# Exploring a minibinder against a YopX domain protein

The target is a YopX protein domain-containing protein.

Target sequence: MTFDDGIVKIYRKVNEAGKGELPKPALSFKSWHYFSYGILGYGRFYEAKKLDEQLEDVINIERNRQIHIGDIVVLEDGTQCSINTIKHLNDEDGIGYTELALGHINEQFDFKD

Starting binder sequence: SEKLAQLLKEFKELRAAKRKVFKEAIANGLEDEELARLLAKQGREIFELRKEIKRQIIKELKEANQ

Co-folded model of the target and the binder:
Amino acid sequence: MTFDDGIVKIYRKVNEAGKGELPKPALSFKSWHYFSYGILGYGRFYEAKKLDEQLEDVINIERNRQIHIGDIVVLEDGTQCSINTIKHLNDEDGIGYTELALGHINEQFDFKD
Amino acid sequence: SEKLAQLLKEFKELRAAKRKVFKEAIANGLEDEELARLLAKQGREIFELRKEIKRQIIKELKEANQ
């Protein structure tokens, strides 16, 4: 498996509010990764619909156990995505990879920097 | 559908062609900065075709529910 379809950026949510202020969620840069697109067809979207989930896309990165549900994935056009599932798998040659099923979010978070 | 099958075929072919171009650029001695720009450009083209595929899948699923 190769990771040569593009680059994605991962952010974590942080609170920028100072002491005594209301919570102010923002995105703090976490990491970037080369990625490849996962297999996408009727089945993947149909399964997401059955779970009442909005699927944005499926991507694969080199194995990474530091990405968690709640992190935000930012695509090449700036689209912010949630993570529906994280799977740690091996390809046919034993190469470890992480599959991220990306969900649609209606919110747009500000970037911390 | 024939439309989706064609888009998926085009997607596979586009990715294969871009991988070949990238390998040729390495063989021709392009430097890391130029390779990074090539990958960014290739990624944008792949991203646009991926969007088309996603739109088509969603469209066909909506039509099946009518």

Nothing here was measured in a lab: structures and outcomes alike are computed predictions.

## Arg50Glu

The binder's Arg50, in helix 2, lies against target Tyr37 and Leu40, hydrogen-bonds to the backbone of Gly38 and Val58, and forms a salt bridge with Asp57. Does glutamate here help or hurt?

It hurts predicted binding, so the starting sequence remains the template, meaning the best design so far. The binder shifts, and Glu50 meets target Tyr37 and Tyr42 but sits near Asp57, which probably repels it.

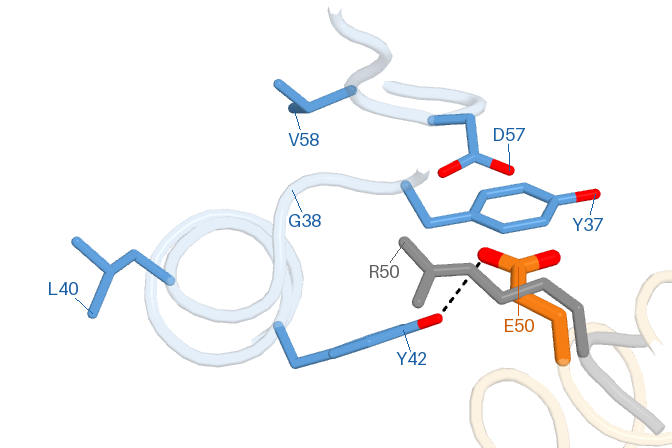
Arg50Glu, with the old side chain gray, the new one orange, and target residues including Tyr37 and Asp57 blue. In every panel, a dashed line is a polar contact in that particular model; the text counts only contacts that most of the models share.

## Arg19Ile

In helix 1, the binder's Arg19 hydrogen-bonds to target Thr2 and pairs with Asp4. Would isoleucine be worth keeping?

No, predicted binding declines. Ile19 only grazes Asp4, and a hydrocarbon side chain cannot replace the polar bonds, which likely explains the loss.

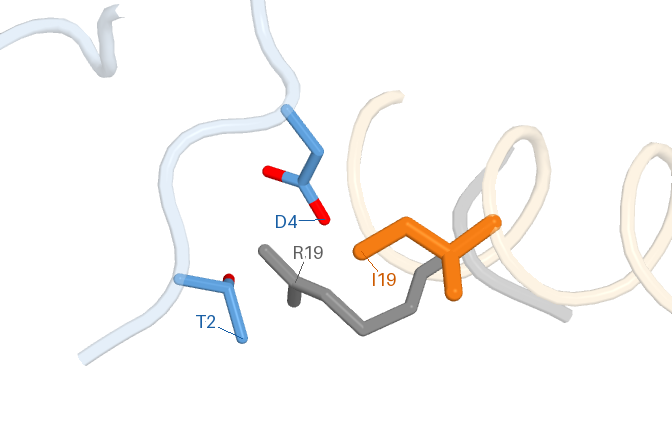
Arg19Ile beside target Thr2 and Asp4.

## Arg15Lys

The binder's Arg15, in helix 1, rests on target Asp5 in a salt bridge. With lysine, is binding tightened or loosened?

Seemingly neither, as modelled. Lys15 keeps the contact and the bridge, suggesting that either long, positive side chain serves.

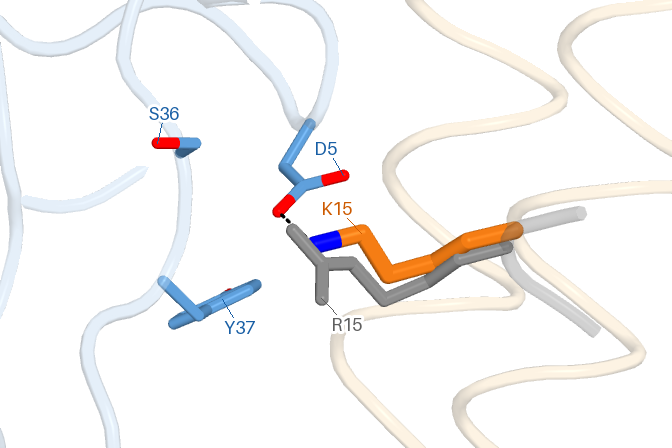
Arg15Lys near target Asp5, Ser36 and Tyr37.

## Arg15His

Histidine now replaces the same arginine facing target Asp5. Is this design better, worse or the same as the template?

Far worse, by prediction. The binder cannot be placed reliably, so its contacts are unknown. Histidine, shorter and mostly uncharged, may fail to hold the bridge that arginine and lysine both make.

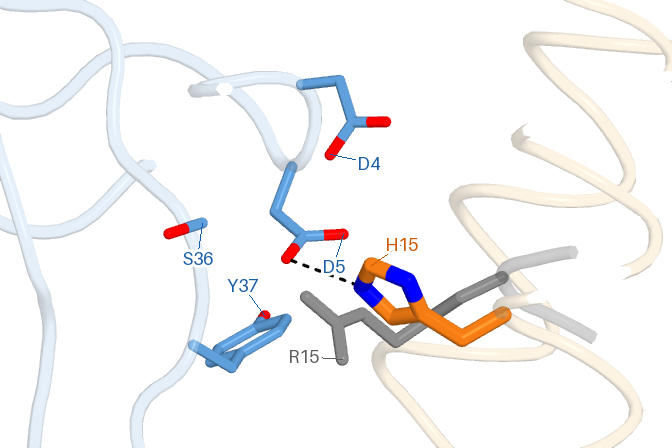
Arg15His near target Asp4, Asp5 and Tyr37.

## Ile46Lys

The binder's Ile46, in helix 2, sits against target Asp5 and Tyr37. Does lysine help or hurt?

Neither, in the prediction. Lys46 leaves Tyr37 but bridges to Asp5 and hydrogen-bonds to the target's Asp4 backbone, apparently an even trade.

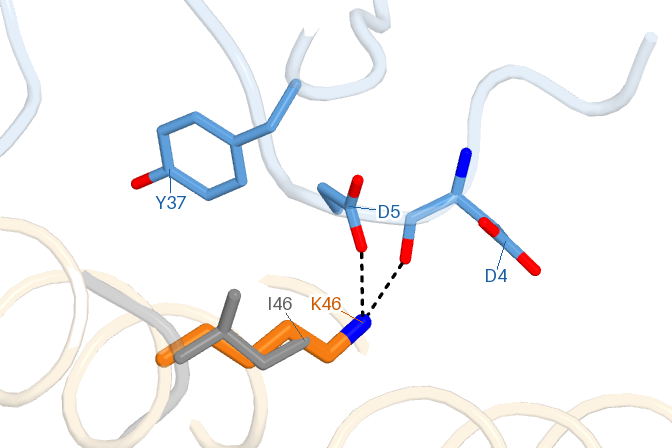
Ile46Lys with target Asp4, Asp5 and Tyr37.

## Arg50Phe

The binder's Arg50 combines packing against target Tyr37 and Leu40 with bonds to Asp57 and the nearby backbone. Would phenylalanine be worth adopting?

No, modelled binding weakens. The ring touches Tyr37 and Asp57 in a shifted pose, but the polar bonds are gone. Bulk alone seems insufficient.

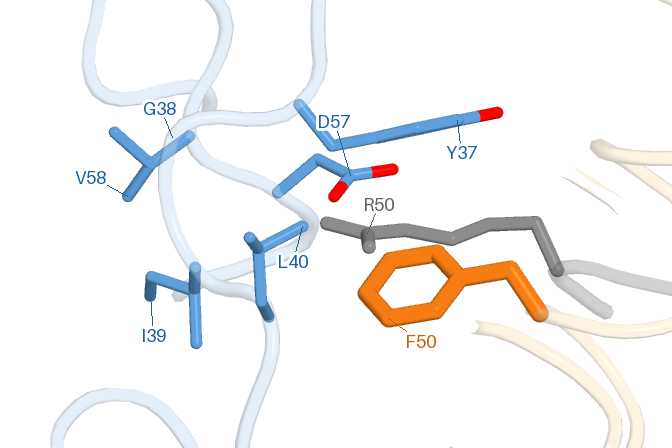
Arg50Phe among target Tyr37, Gly38, Leu40 and Asp57.

## Gly43Arg

The binder's Gly43, in helix 2, scarcely reaches target Asp5 and Glu76. Does arginine tighten or loosen binding?

Neither, by the look of the prediction. Arg43 lies against target Asp5 and Gly6 and pairs with Glu76. Contacts lost elsewhere, with target Thr2 and Tyr34, may offset this.

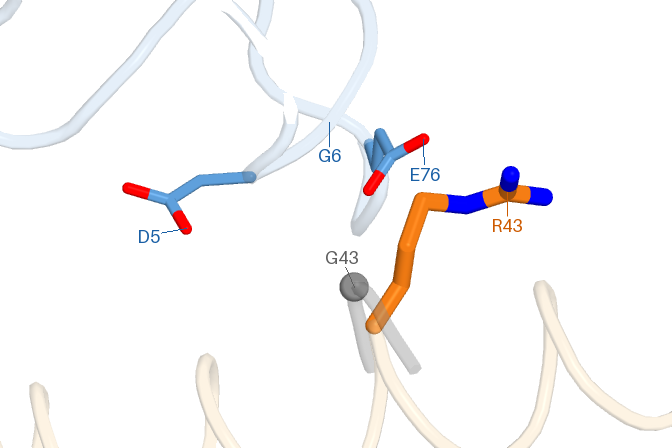
Gly43Arg facing target Asp5, Gly6 and Glu76.

## Gly43Ala

Alanine takes the place of that same glycine near target Asp5 and Glu76. Is the result better, worse or the same?

Better, as predicted, and Ala43 enters the template. It only brushes target Asp5, Gly6 and Glu76, so contacts explain little. Alanine may steady the helix without the bulk that arginine brings.

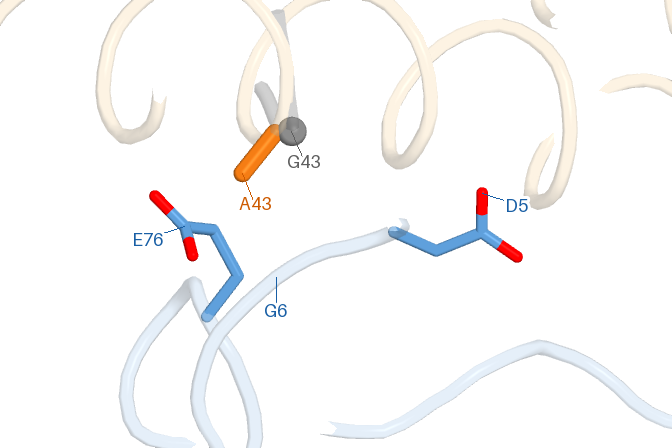
Gly43Ala facing target Asp5, Gly6 and Glu76.

## Lys23Arg

The binder's Lys23, in helix 1, makes no lasting contact with the target. Does arginine help or hurt?

It hurts predicted binding greatly, and no dependable arrangement of the complex emerges. The charge is unchanged, and the contacts offer no explanation.

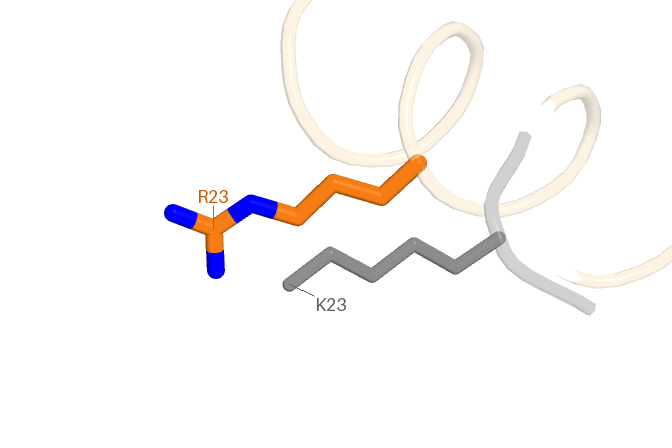
Lys23Arg laid onto the template's pose, with no target residue close enough to draw.

## Phe11Tyr

The binder's Phe11, in helix 1, leans on target Tyr37. Would tyrosine be worth keeping?

No, computed binding falls sharply. The binder moves, Tyr11 merely skims target Tyr37 and Leu40, and binder Arg50 loses its bond to target Gly38. There may be no room for the added hydroxyl.

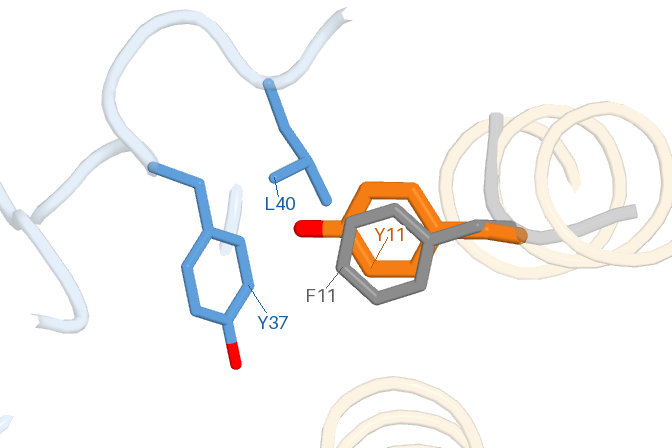
Phe11Tyr near target Tyr37 and Leu40, with the old binder laid onto the new pose.

## Arg50Phe with Ala43

In the Ala43 template, binder Arg50 still engages target Tyr37, Gly38, Leu40 and Asp57. With phenylalanine in this setting, is binding tightened or loosened?

Greatly loosened, as modelled. The pose shifts, and Phe50 touches target Tyr37, Tyr42 and Asp57. The missing salt bridge and backbone hydrogen bond are again the likely cause.

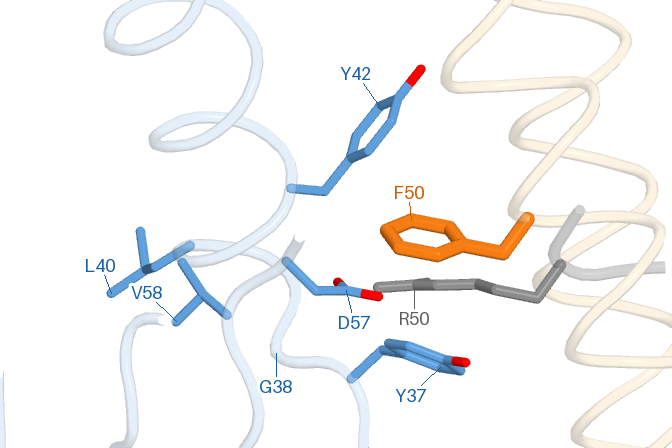
Arg50Phe among target Tyr37, Tyr42 and Asp57.

## Lys54Gly

The binder's Lys54, in helix 2, lies along target Leu40 and bridges to Glu56 and Asp57. Is glycine better, worse or the same?

Far worse, in the prediction, with no trustworthy placement of the binder. Glycine removes both charge and packing, and may also destabilize the helix.

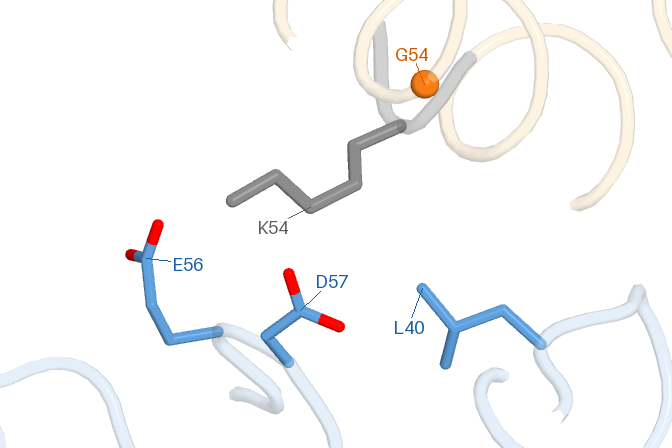
Lys54Gly laid onto the template's pose near target Leu40, Glu56 and Asp57.

## Leu61Arg

Late in helix 2, the binder's Leu61 nestles against target Tyr42 and Phe45. Does arginine help or hurt?

It hurts expected binding. Arg61 contacts target Tyr46 instead, and binder Glu60 loses its hydrogen bond to Tyr42. This aromatic patch seems to prefer a nonpolar partner.

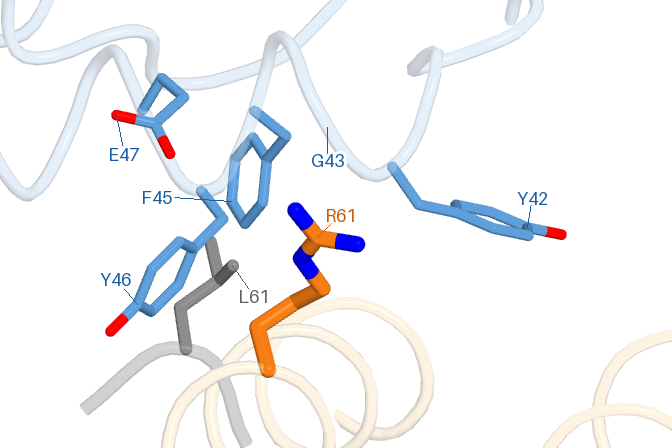
Leu61Arg beside target Tyr42, Phe45 and Tyr46.

## Phe47Ile

The binder's Phe47, in helix 2, rests against target Glu76 and Asp77. Would isoleucine be worth adopting?

Yes, predicted binding improves, and Ile47 joins Ala43 in the template. It keeps the Asp77 contact, while binder Phe22 reaches target Asp5 and binder Leu35 reaches target Ile7. Removing the rigid ring may let the helices settle more comfortably.

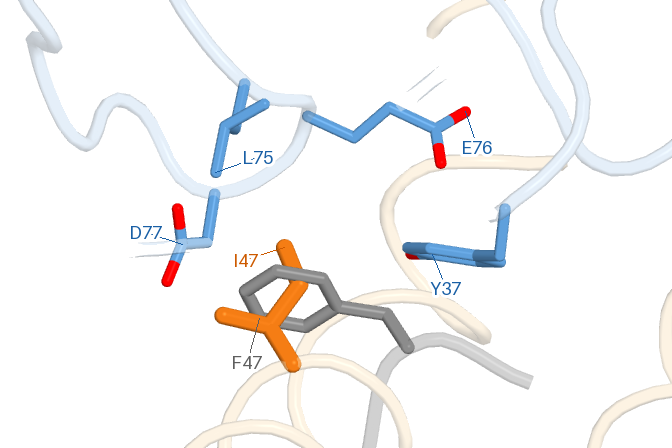
Phe47Ile near target Leu75, Glu76 and Asp77.

## Ile58Thr

The binder's Ile58, in helix 2, presses on target Phe45. Does threonine tighten or loosen binding?

It loosens it, going by the prediction. Thr58 hardly reaches the ring, and being smaller and more polar, it probably covers that surface poorly.

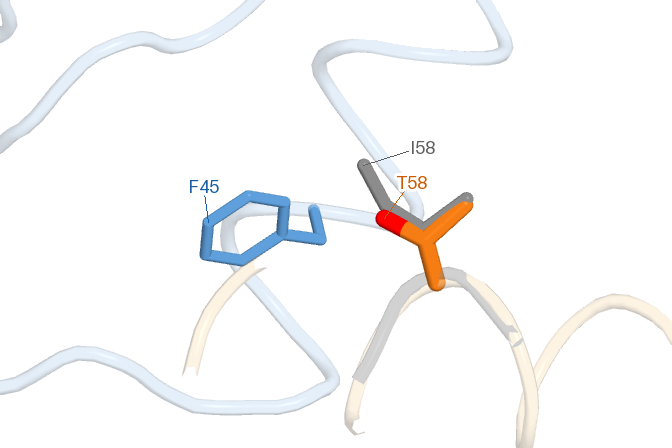
Ile58Thr beside target Phe45.

## Glu60Asp

The binder's Glu60, in helix 2, lies against target Tyr42 and hydrogen-bonds to it. Is aspartate better, worse or the same?

Worse, as computed. Asp60 keeps both interactions, but binder Ile58 parts from target Phe45. Perhaps the shorter side chain holds its bond at the expense of nearby packing.

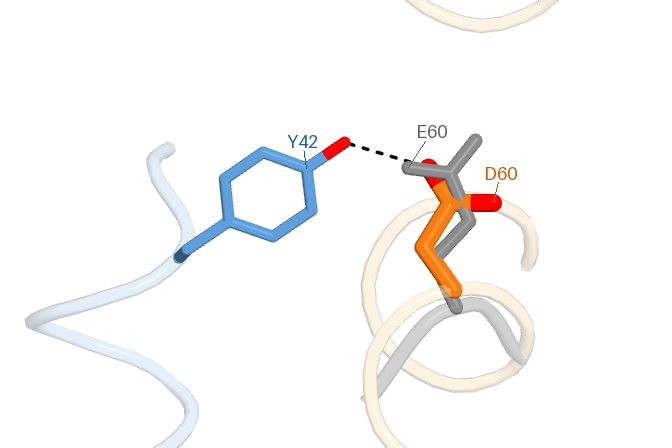
Glu60Asp beside target Tyr42.

## Ile47Arg

The template's Ile47 touches target Asp77. Does arginine help or hurt?

Neither, in the prediction, so isoleucine stays. Arg47 reaches target Leu75 and bridges to Glu56 and Asp77, but binder Lys54 stops packing against Glu56. The positive side chains may be competing for one partner.

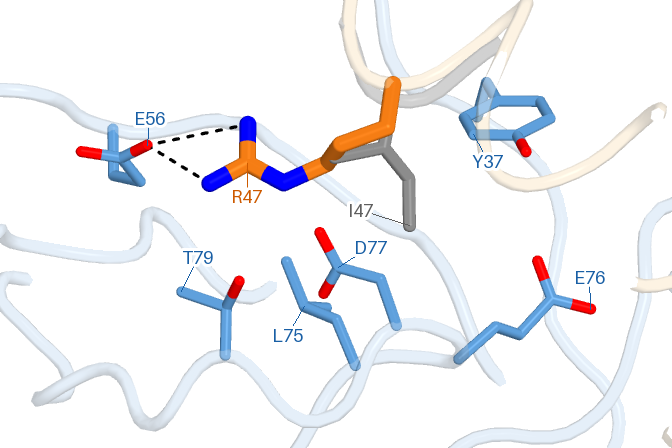
Ile47Arg among target Glu56, Leu75 and Asp77.

## Lys51Arg

The binder's Lys51, in helix 2, makes only glancing contact with target Glu56 and Thr79. Would arginine be worth keeping?

Yes, modelled binding improves, and the replacement is carried forward. Arg51 bridges to target Glu56 and Asp77 and hydrogen-bonds to Thr79. Its longer reach and broad charged tip probably connect partners that lysine cannot span.

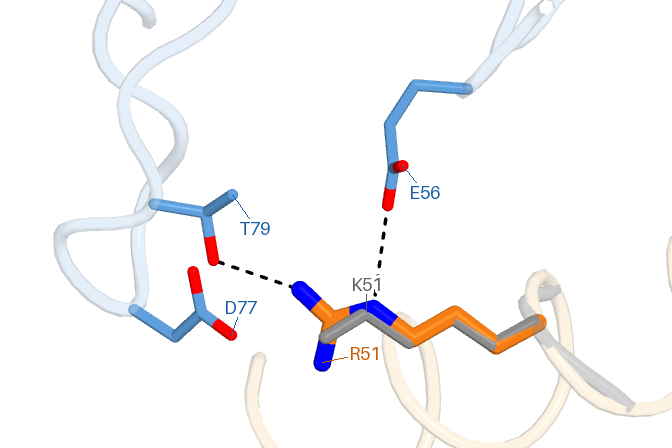
Lys51Arg with target Glu56, Asp77 and Thr79.

## Phe22Lys

The binder's Phe22, in helix 1, now covers target Asp4, Gly6 and Tyr34. With lysine, is binding tightened or loosened?

Loosened, according to the prediction. Lys22 finds no stable partner despite the acidic residues nearby, suggesting that ring packing matters more here than charge.

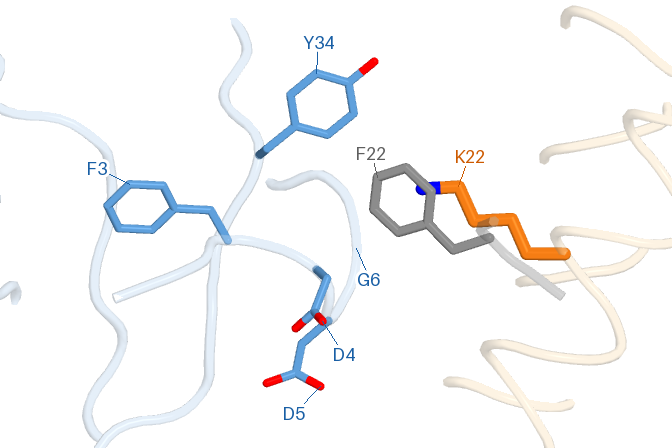
Phe22Lys near target Asp4, Gly6 and Tyr34.

## Gly43Ala/Phe47Ile/Lys51Arg

The best design combines these three replacements and is predicted to bind far better than the start, with a confidently modelled interface.

Final binder sequence: SEKLAQLLKEFKELRAAKRKVFKEAIANGLEDEELARLLAKQAREIIELRREIKRQIIKELKEANQ

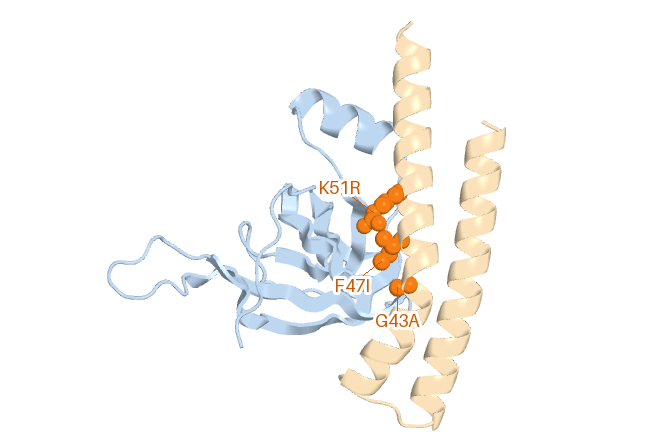
The whole complex, with the target pale blue, the binder pale orange and the Gly43Ala/Phe47Ile/Lys51Arg side chains as orange spheres.

The predictions favor long, positive side chains facing the target's acidic patches. Binder Arg50, Arg51 and Lys54 serve the patch of target Glu56, Asp57 and Asp77, while binder Arg19 and either arginine or lysine at 15 meet target Asp4 and Asp5. Extra salt bridges from binder positions 43, 46 or 47 bring no clear gain.

They also favor nonpolar packing on the target's aromatic rings: binder Phe11 on Tyr37, binder Phe22 on Tyr34, and binder Ile57, Ile58 and Leu61 on the Tyr42 and Phe45 patch, with binder Glu60 bonding to Tyr42. Alanine suits binder position 43, and isoleucine suits 47 better than phenylalanine.

The predictions argue against removing the established positive charges or making binder positions 11, 22, 58 or 61 more polar. Even mild-looking replacements need checking, since Glu60Asp weakens predicted binding and Lys23Arg weakens it greatly.